Side-chain replacements in a minibinder against the flagellar brake protein YcgR

Target, YcgR from Rhodocyclales: MSLKFELLQADDYSRYLLRGRTDILFNLRGMIQKRAMLSAFIDASADSFLTAIVALSPDENHLVLDAASDETVNRRVEAAEQLICVTQLDRIKVQFAARGIQRIQHEGHDAFRVRVPEVMLRLQRREYFRLTAPSSHSLTCLIPMTIGGEQREISVEASVLDISGGGLSITVPSEGMVVEPDMEFANCRLMLPETGAIVTSLRVRNLFRVTNRDGSITLRAGCEFIHLSSNMASTIQRYILKVERERNARERIR

Starting minibinder, 65 residues: MKTDEEIFAEQLAQLSDMTPDEKEEMLEGFMEYAPENHGSGKSFMELFDEHLAAFRPDLAEKRKQ

Structure prediction before any mutation:
């Protein structure tokens, strides 16, 4: 038994592995019902294709995957030992290995029959934790704007009040910027100290008026990240976790 | 022939230096990244290694040494 296999048996991995047949079948039926799309990776190769689970066998020991549109890919699947399947564009993230591959005809179409997996990774996308910007450093977002018909671009610097994996809140500058719900700003640059710059589009979701201590009014915009790559999303989450850990360490000293 | 658990062991062993919450965040991000990049000409484990390096660049630098 390898060291890697022993690590898999550790209790801290059990919170995202489903091993119970009833739980696995429940998730597979849900994926069939909503026609969840899967990316299927062929063995350890660079070959992959889109598929879906179209059916469970009557004895619920096998499942049926759509065949690829490319016959060359289908021949590689037939020769493969396994497919590693990962859900695409789904809030519930599932990964499993599909083995015992047999090419079949299913309701007049090419398909692959595979064994129901004995284990699957299952994660539900968490609600976004929202981090208030640290007082120890400025968190800013540069928002490019086009000036009228001159097609010139300027950048407006906005202070970030809080940030999450799904969006951020900014203080709207008092001059030079008009902000309305559903406005989009492309190519915004979010500067994360010690982590790097993030480039993303922002969509305005809401506006709030806040009265400051001196009686002045500050306009705040709640924005959603759009077209954010998975890597940039993970970078934002890593920053949030880092700052949260540092904040918690200071609180424990108190 | 590898079991289903042994396949996941290779993936999870690379996360052993992380807290349980960090492991979940890394896996959640990867399970969004990998299907976005199907057909990219990269294997499943190449995409995993890329995502891990973006998630924890400090670990990627240590492994080069």

The site lay mainly on the target's strands, where the nonpolar side chains of Phe41, Ile84, Val86, Ala97, Leu121 and Leu123 were interspersed with polar ones such as Lys93 and Gln95. The target's Tyr13, Arg15 and Tyr16 added a helical surface, and its loops supplied Asp43 to Ala46, Gln82, Arg99 and Val119. The binder met this site with three helices and the loop between the second and third. All structures and outcomes described here came from computation, and none was measured.

The first variant, Ser43Tyr, was strongly disfavored by the calculation relative to the starting design. The binder's Ser43, in the loop before helix 3, had only grazed the target's Ala44, Ser45 and Ala46. With tyrosine there, the binder could not be placed reliably, so there were no new contacts to inspect. A bulky ring may not have fitted where the two loops approached each other. Serine stayed.

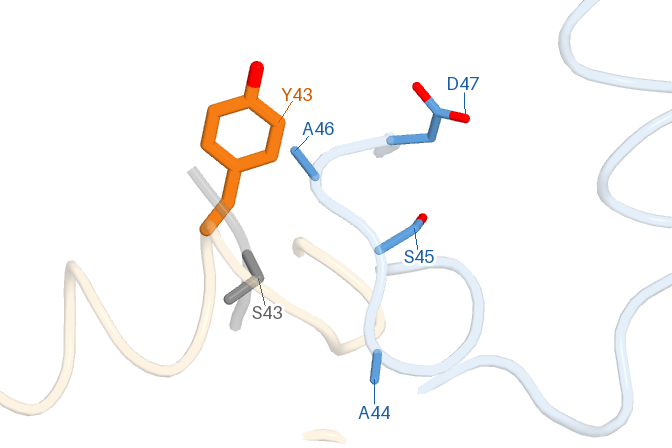
Ser43Tyr laid onto the earlier design's pose, with the old side chain in gray, the new one in orange and target residues Ala44, Ser45, Ala46 and Asp47 in blue. Dashes in these pictures mark polar contacts in a single prediction; the discussion ignores those that don't recur across predictions.

Lys42Phe, one position earlier in the same loop, was also far inferior by the score. The lysine had made only glancing contact with the target's Phe41 and Ala46, and the variant gave no dependable model of the complex. Such light contact did not explain so large a loss, although a flexible, charged side chain generally suits an exposed loop better than a nonpolar ring does. The starting design remained the best design so far.

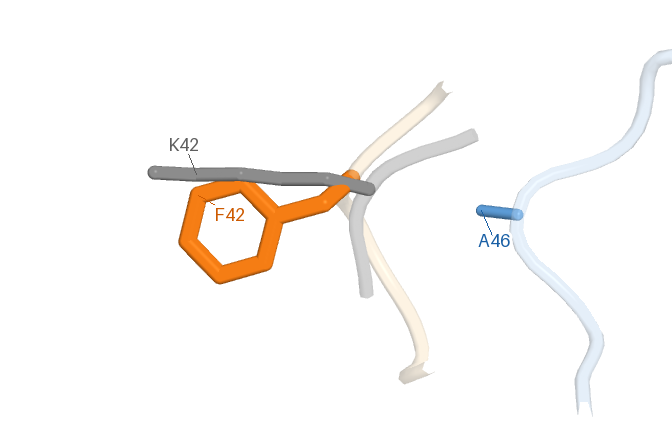
Lys42Phe laid onto the earlier design's pose, beside target residue Ala46.

The calculation favored Asp58Tyr, in helix 3, over the starting design. The aspartate had had no lasting contact with the target, whereas the tyrosine lay against the target's Arg238, outside the main site. An aromatic ring can rest along an arginine side chain, and the added surface may have helped. Elsewhere, the binder's Pro20 reached target Asp11 and its Leu27 reached target Leu121, while its Leu12 left target Tyr13. Tyr58 was carried forward.

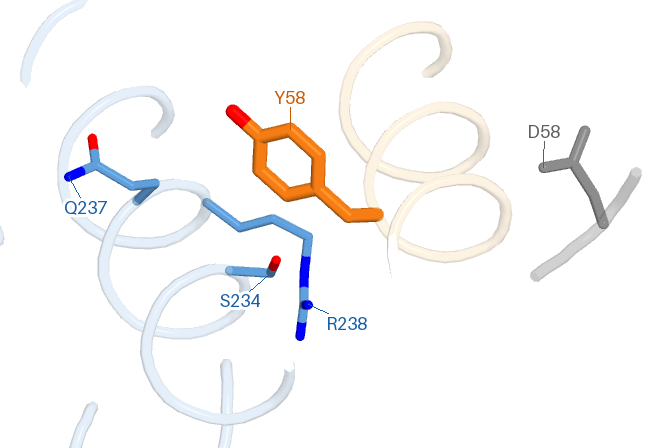
Asp58Tyr with target residues Ser234, Gln237 and Arg238, the old binder laid onto the new pose.

Tyr58Phe was level by the score with the best design so far. Without its hydroxyl, the ring was modelled on a different patch of the target, made of Pro181 and Val204 to Leu207, and contacts also changed along binder helices 1 and 2. The tie suggested that any benefit at position 58 came from having an aromatic ring, with no particular need for the hydroxyl or for target Arg238. Tyrosine was kept.

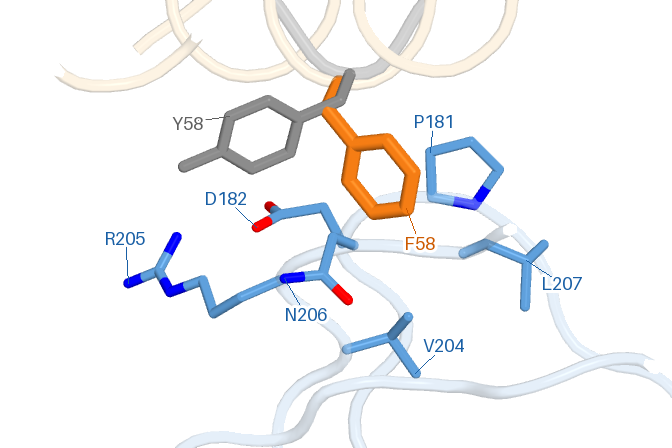
Tyr58Phe with target residues Pro181, Asp182 and Val204 to Leu207, the old binder laid onto the new pose.

Back in the loop, Ser43Leu was disfavored by the calculation. Leucine pressed against the target's Ala44 and Ser45, which serine had only brushed, but the binder shifted as a whole. Its Ile7 gained target Ile84, while its Asp4 lost a hydrogen bond to the backbone of target Glu118 and its Leu27 lost target Leu121. Together with the tyrosine result, this suggested that extra bulk at position 43 disturbed the fit elsewhere. Ser43 was retained.

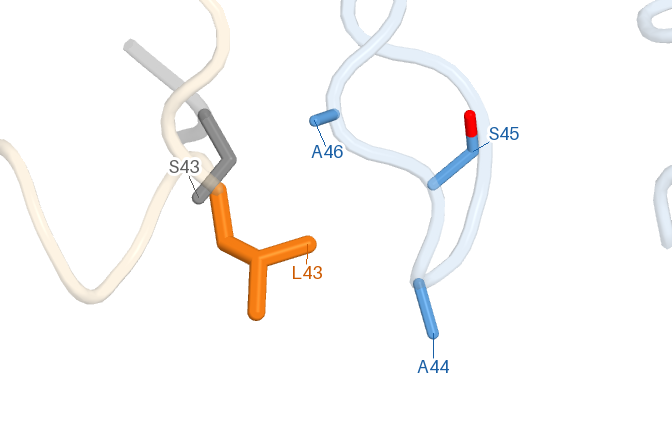
Ser43Leu beside target residues Ala44, Ser45 and Ala46.

Ala34Tyr, in helix 2, proved far inferior by the score and was dropped. The alanine's methyl group had just reached the target's Phe41, and the variant had no trustworthy placement. There was probably too little room for a ring against the target's strands, since a light contact need not mean that empty space lies beside it.

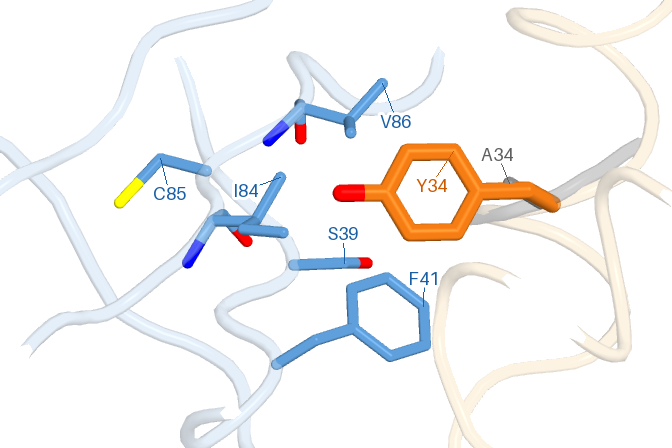
Ala34Tyr laid onto the earlier design's pose, with target residues Ser39, Phe41, Ile84, Cys85 and Val86.

Asp4Phe, in helix 1, was neither favored nor disfavored by the calculation. The aspartate had formed a salt bridge with the target's Arg99, hydrogen-bonded to the backbone of its Glu118 and touched its Val119. Phenylalanine instead settled among target Leu17, Gln95, Phe96, Ala97, Val119 and Leu121. The binder shifted, and its Phe8 lost target Gln95 and Val119. The new nonpolar packing appeared only to repay what had been given up, and Asp4 stayed in the best design so far.

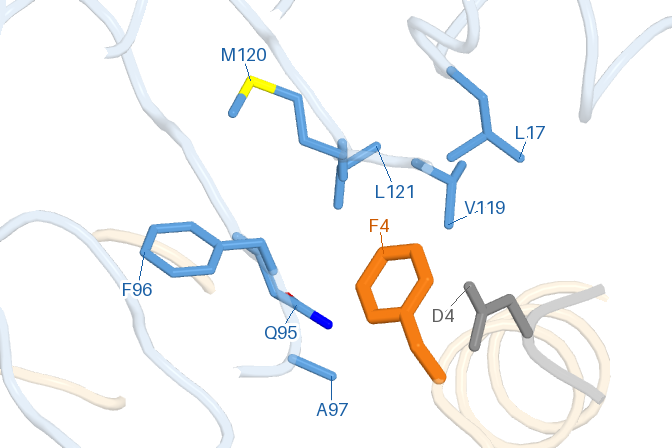
Asp4Phe with target residues including Leu17, Gln95, Phe96, Ala97, Val119 and Leu121, the old binder laid onto the new pose.

Lys62Val left the score essentially unchanged. Neither lysine nor valine at this helix 3 position held a persistent contact with the target, which fitted the indifference to losing a charge. The binder's Met31 lost touch with target Leu123 at no evident cost. The replacement was not kept.

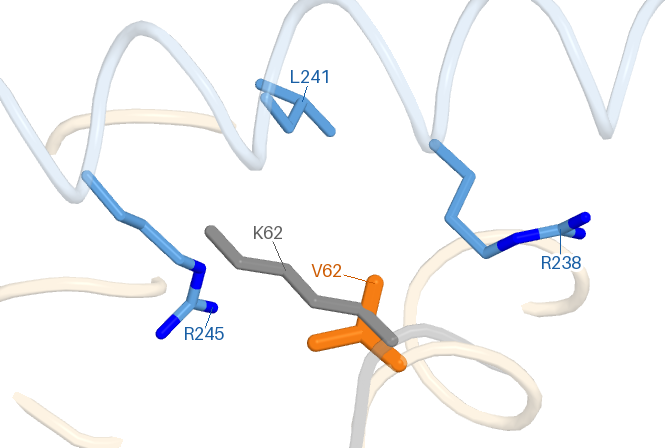
Lys62Val with target residues Arg238, Leu241 and Arg245.

Asp4Trp was superior by the score to the best design so far. In place of the aspartate's polar links to target Arg99 and Glu118, tryptophan spread across the target's Ile84, Gln95, Ala97, Val119 and Leu121. It also made a hydrogen bond to target Gln95 and a backbone hydrogen bond with target Gln82, while the binder's Glu5 took over the salt bridge to Arg99. The binder's Phe8 again lost target Gln95 and Val119. Tryptophan offers a broader ring system than phenylalanine and an NH that can donate a hydrogen bond, which may explain why this exchange paid off. Trp4 was carried forward with Tyr58.

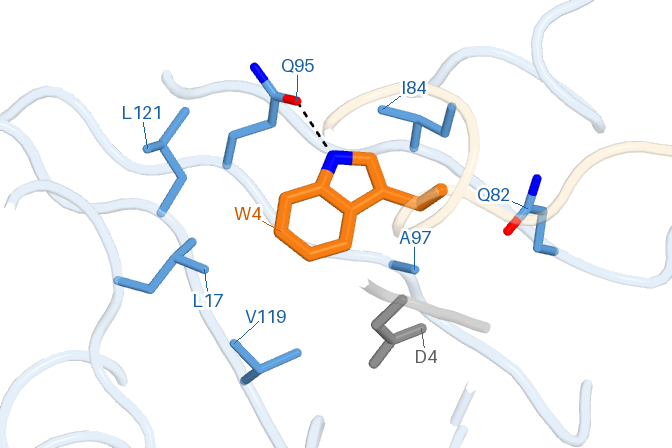
Asp4Trp with target residues Leu17, Gln82, Ile84, Gln95, Ala97, Val119 and Leu121, the old binder laid onto the new pose.

The calculation disfavored Phe44Met, in helix 3. The phenylalanine had rested against the target's Phe41, Ala44, Ile84 and Gln95. Methionine kept Phe41 and Ile84 and added target Val86, but no longer reached Ala44 or Gln95. A flat, rigid ring probably matched this surface, with its own aromatic side chain, better than a flexible chain did. The binder kept Phe44.

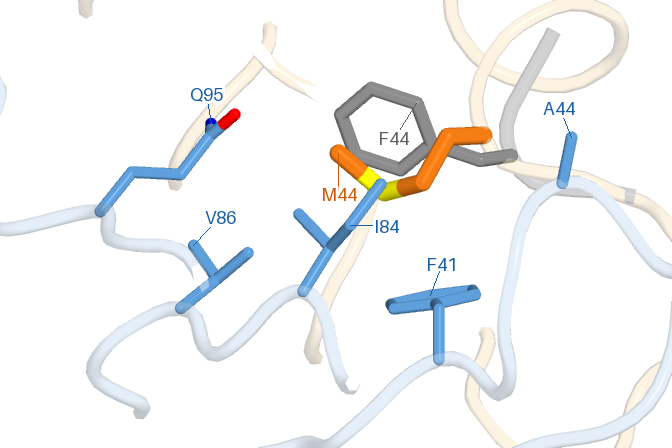
Phe44Met among target residues Phe41, Ala44, Ile84, Val86 and Gln95.

Lys42Thr was heavily disfavored by the calculation and was set aside. The lysine had merely skimmed the target's Phe41, Ser45 and Ala46, yet without it the complex again could not be modelled with confidence. Both a large aromatic residue and a small polar one had now fared badly here, so bulk alone was an unlikely cause. Lysine may have supported the shape of the loop, but the contacts left the question open.

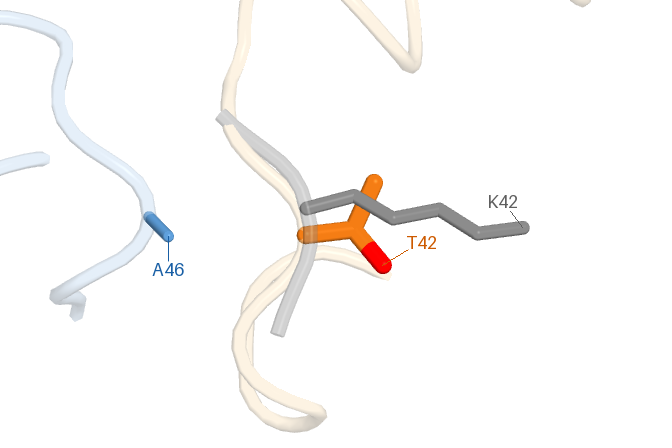
Lys42Thr laid onto the earlier design's pose, beside target residue Ala46.

Met31Leu, in helix 2, came out inferior by the score. Methionine had lain across the target's Lys93, Val94, Gln95, Leu121 and Leu123, and leucine covered much the same surface, trading Val94 for Val86. However, the binder's Trp4 lost its hydrogen bond to target Gln95, and its Glu32 lost contact with target Lys93. The branched leucine may have adapted less well than the slender methionine, unsettling the target residues it shared with them. Met31 stayed.

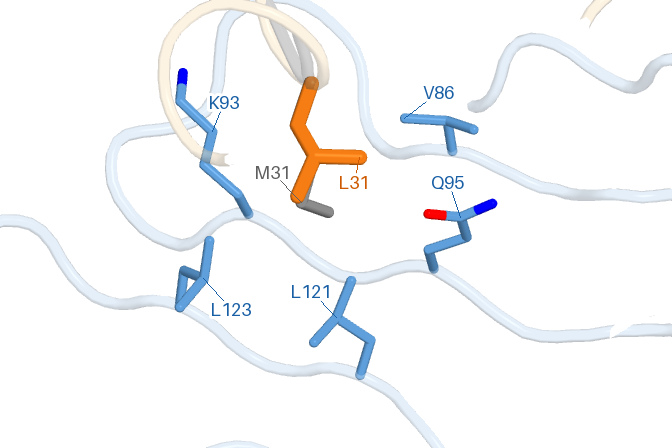
Met31Leu with target residues Val86, Lys93, Gln95, Leu121 and Leu123, the old binder laid onto the new pose.

One helical turn along, Pro35Met was favored by the calculation. Proline had contacted the target's Val86, Thr87 and Gln88 and made a backbone hydrogen bond with its Ser39. Methionine gave up that bond, kept the packing and extended it to target Lys93. The binder's Ala34 also closed on target Phe41 and its Trp4 on target Phe96, although its Leu27 left target Tyr16. The longer reach plausibly helped, as might relief from proline's constraint on the helix. Met35 joined Trp4 and Tyr58 in the best design so far.

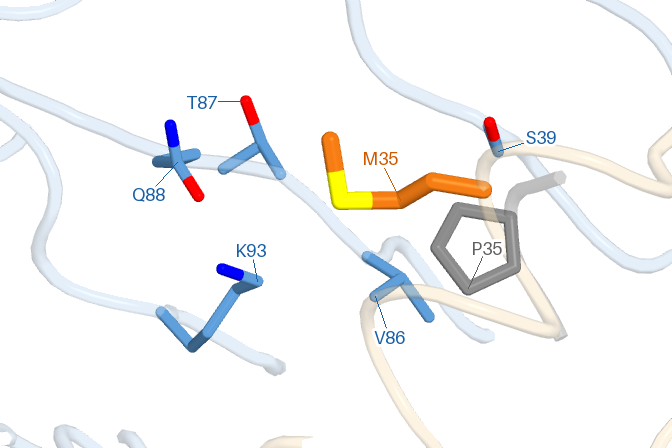
Pro35Met among target residues Ser39, Val86, Thr87, Gln88 and Lys93.

Against that design, Trp4Tyr was inferior by the score. Tyrosine still hydrogen-bonded to the target's Gln95 and touched its Ala97, but it lost target Ile84, Phe96, Val119 and Leu121, along with the backbone bond to Gln82. A new salt bridge between binder Glu28 and target Lys93 did not make up the difference. A ring with a hydrogen-bond donor thus seemed insufficient without tryptophan's breadth, and Trp4 remained.

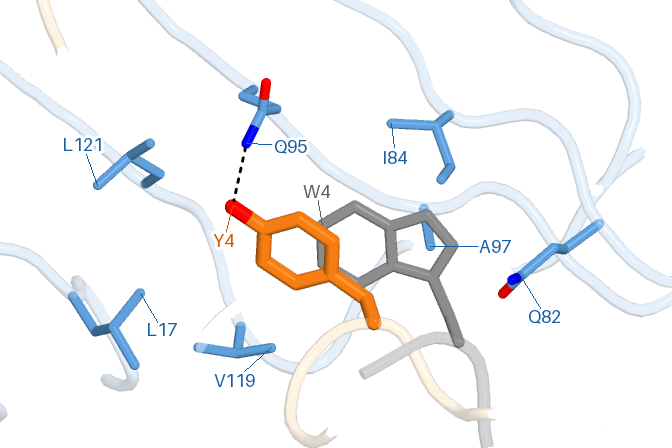
Trp4Tyr with target residues Leu17, Gln82, Ile84, Gln95, Ala97, Val119 and Leu121.

The calculation disfavored Trp4Gln by a wide margin. Glutamine reached only the target's Ala97 and Val119 and made none of tryptophan's hydrogen bonds, and the binder's Glu5 switched its salt bridge from target Arg99 to Arg19. A likely reading was that glutamine supplied neither the packing of a ring nor the charge pairing of the original aspartate. Tryptophan was retained.

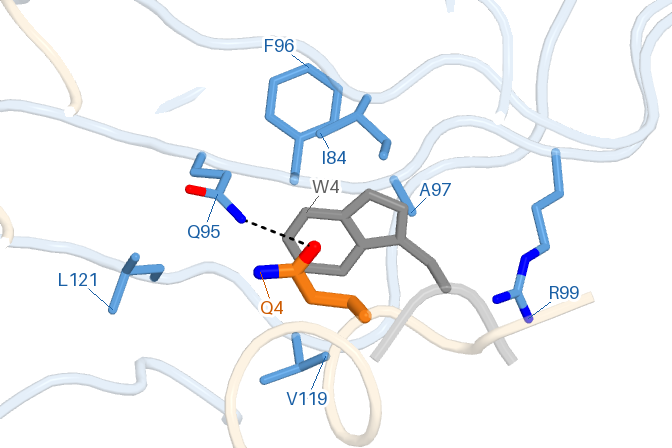
Trp4Gln with target residues Ile84, Gln95, Phe96, Ala97, Arg99, Val119 and Leu121.

The best design overall was Asp4Trp + Pro35Met + Asp58Tyr. It was far superior to the starting design by the score, and its interface was predicted with confidence.

Its sequence: MKTWEEIFAEQLAQLSDMTPDEKEEMLEGFMEYAMENHGSGKSFMELFDEHLAAFRPYLAEKRKQ

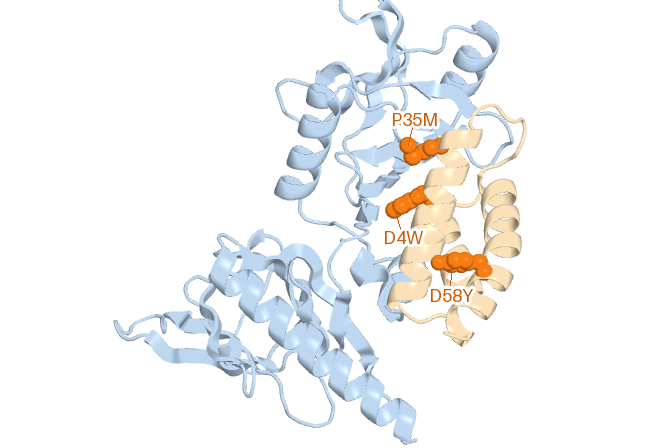
The whole final complex, with the target in pale blue, the binder in pale orange and the side chains that differ from the start as orange spheres.

Taken together, the predictions favored a binder that covered the target's strands with well-fitted nonpolar side chains. At binder position 4 they preferred tryptophan, which spanned the target's Ile84, Ala97, Val119 and Leu121 while hydrogen-bonding to its Gln95. They preferred flexible methionines at 31 and 35, around target Val86 and Lys93, and phenylalanine at 44, against target Phe41 and Ile84. An aromatic residue at 58 was also favored, though its role was uncertain because it was not among the final design's contacts. Binder Phe8 and Leu12 covered target Tyr13 and Tyr16, and acidic binder residues paired with target Arg15, Lys93, Arg99 and Arg125, but these binder positions were not varied. The predictions argued against smaller side chains in place of Trp4, leucine at 31, methionine at 44, added bulk at Ala34 or Ser43, and replacing Lys42, however little those last three residues appeared to touch the target.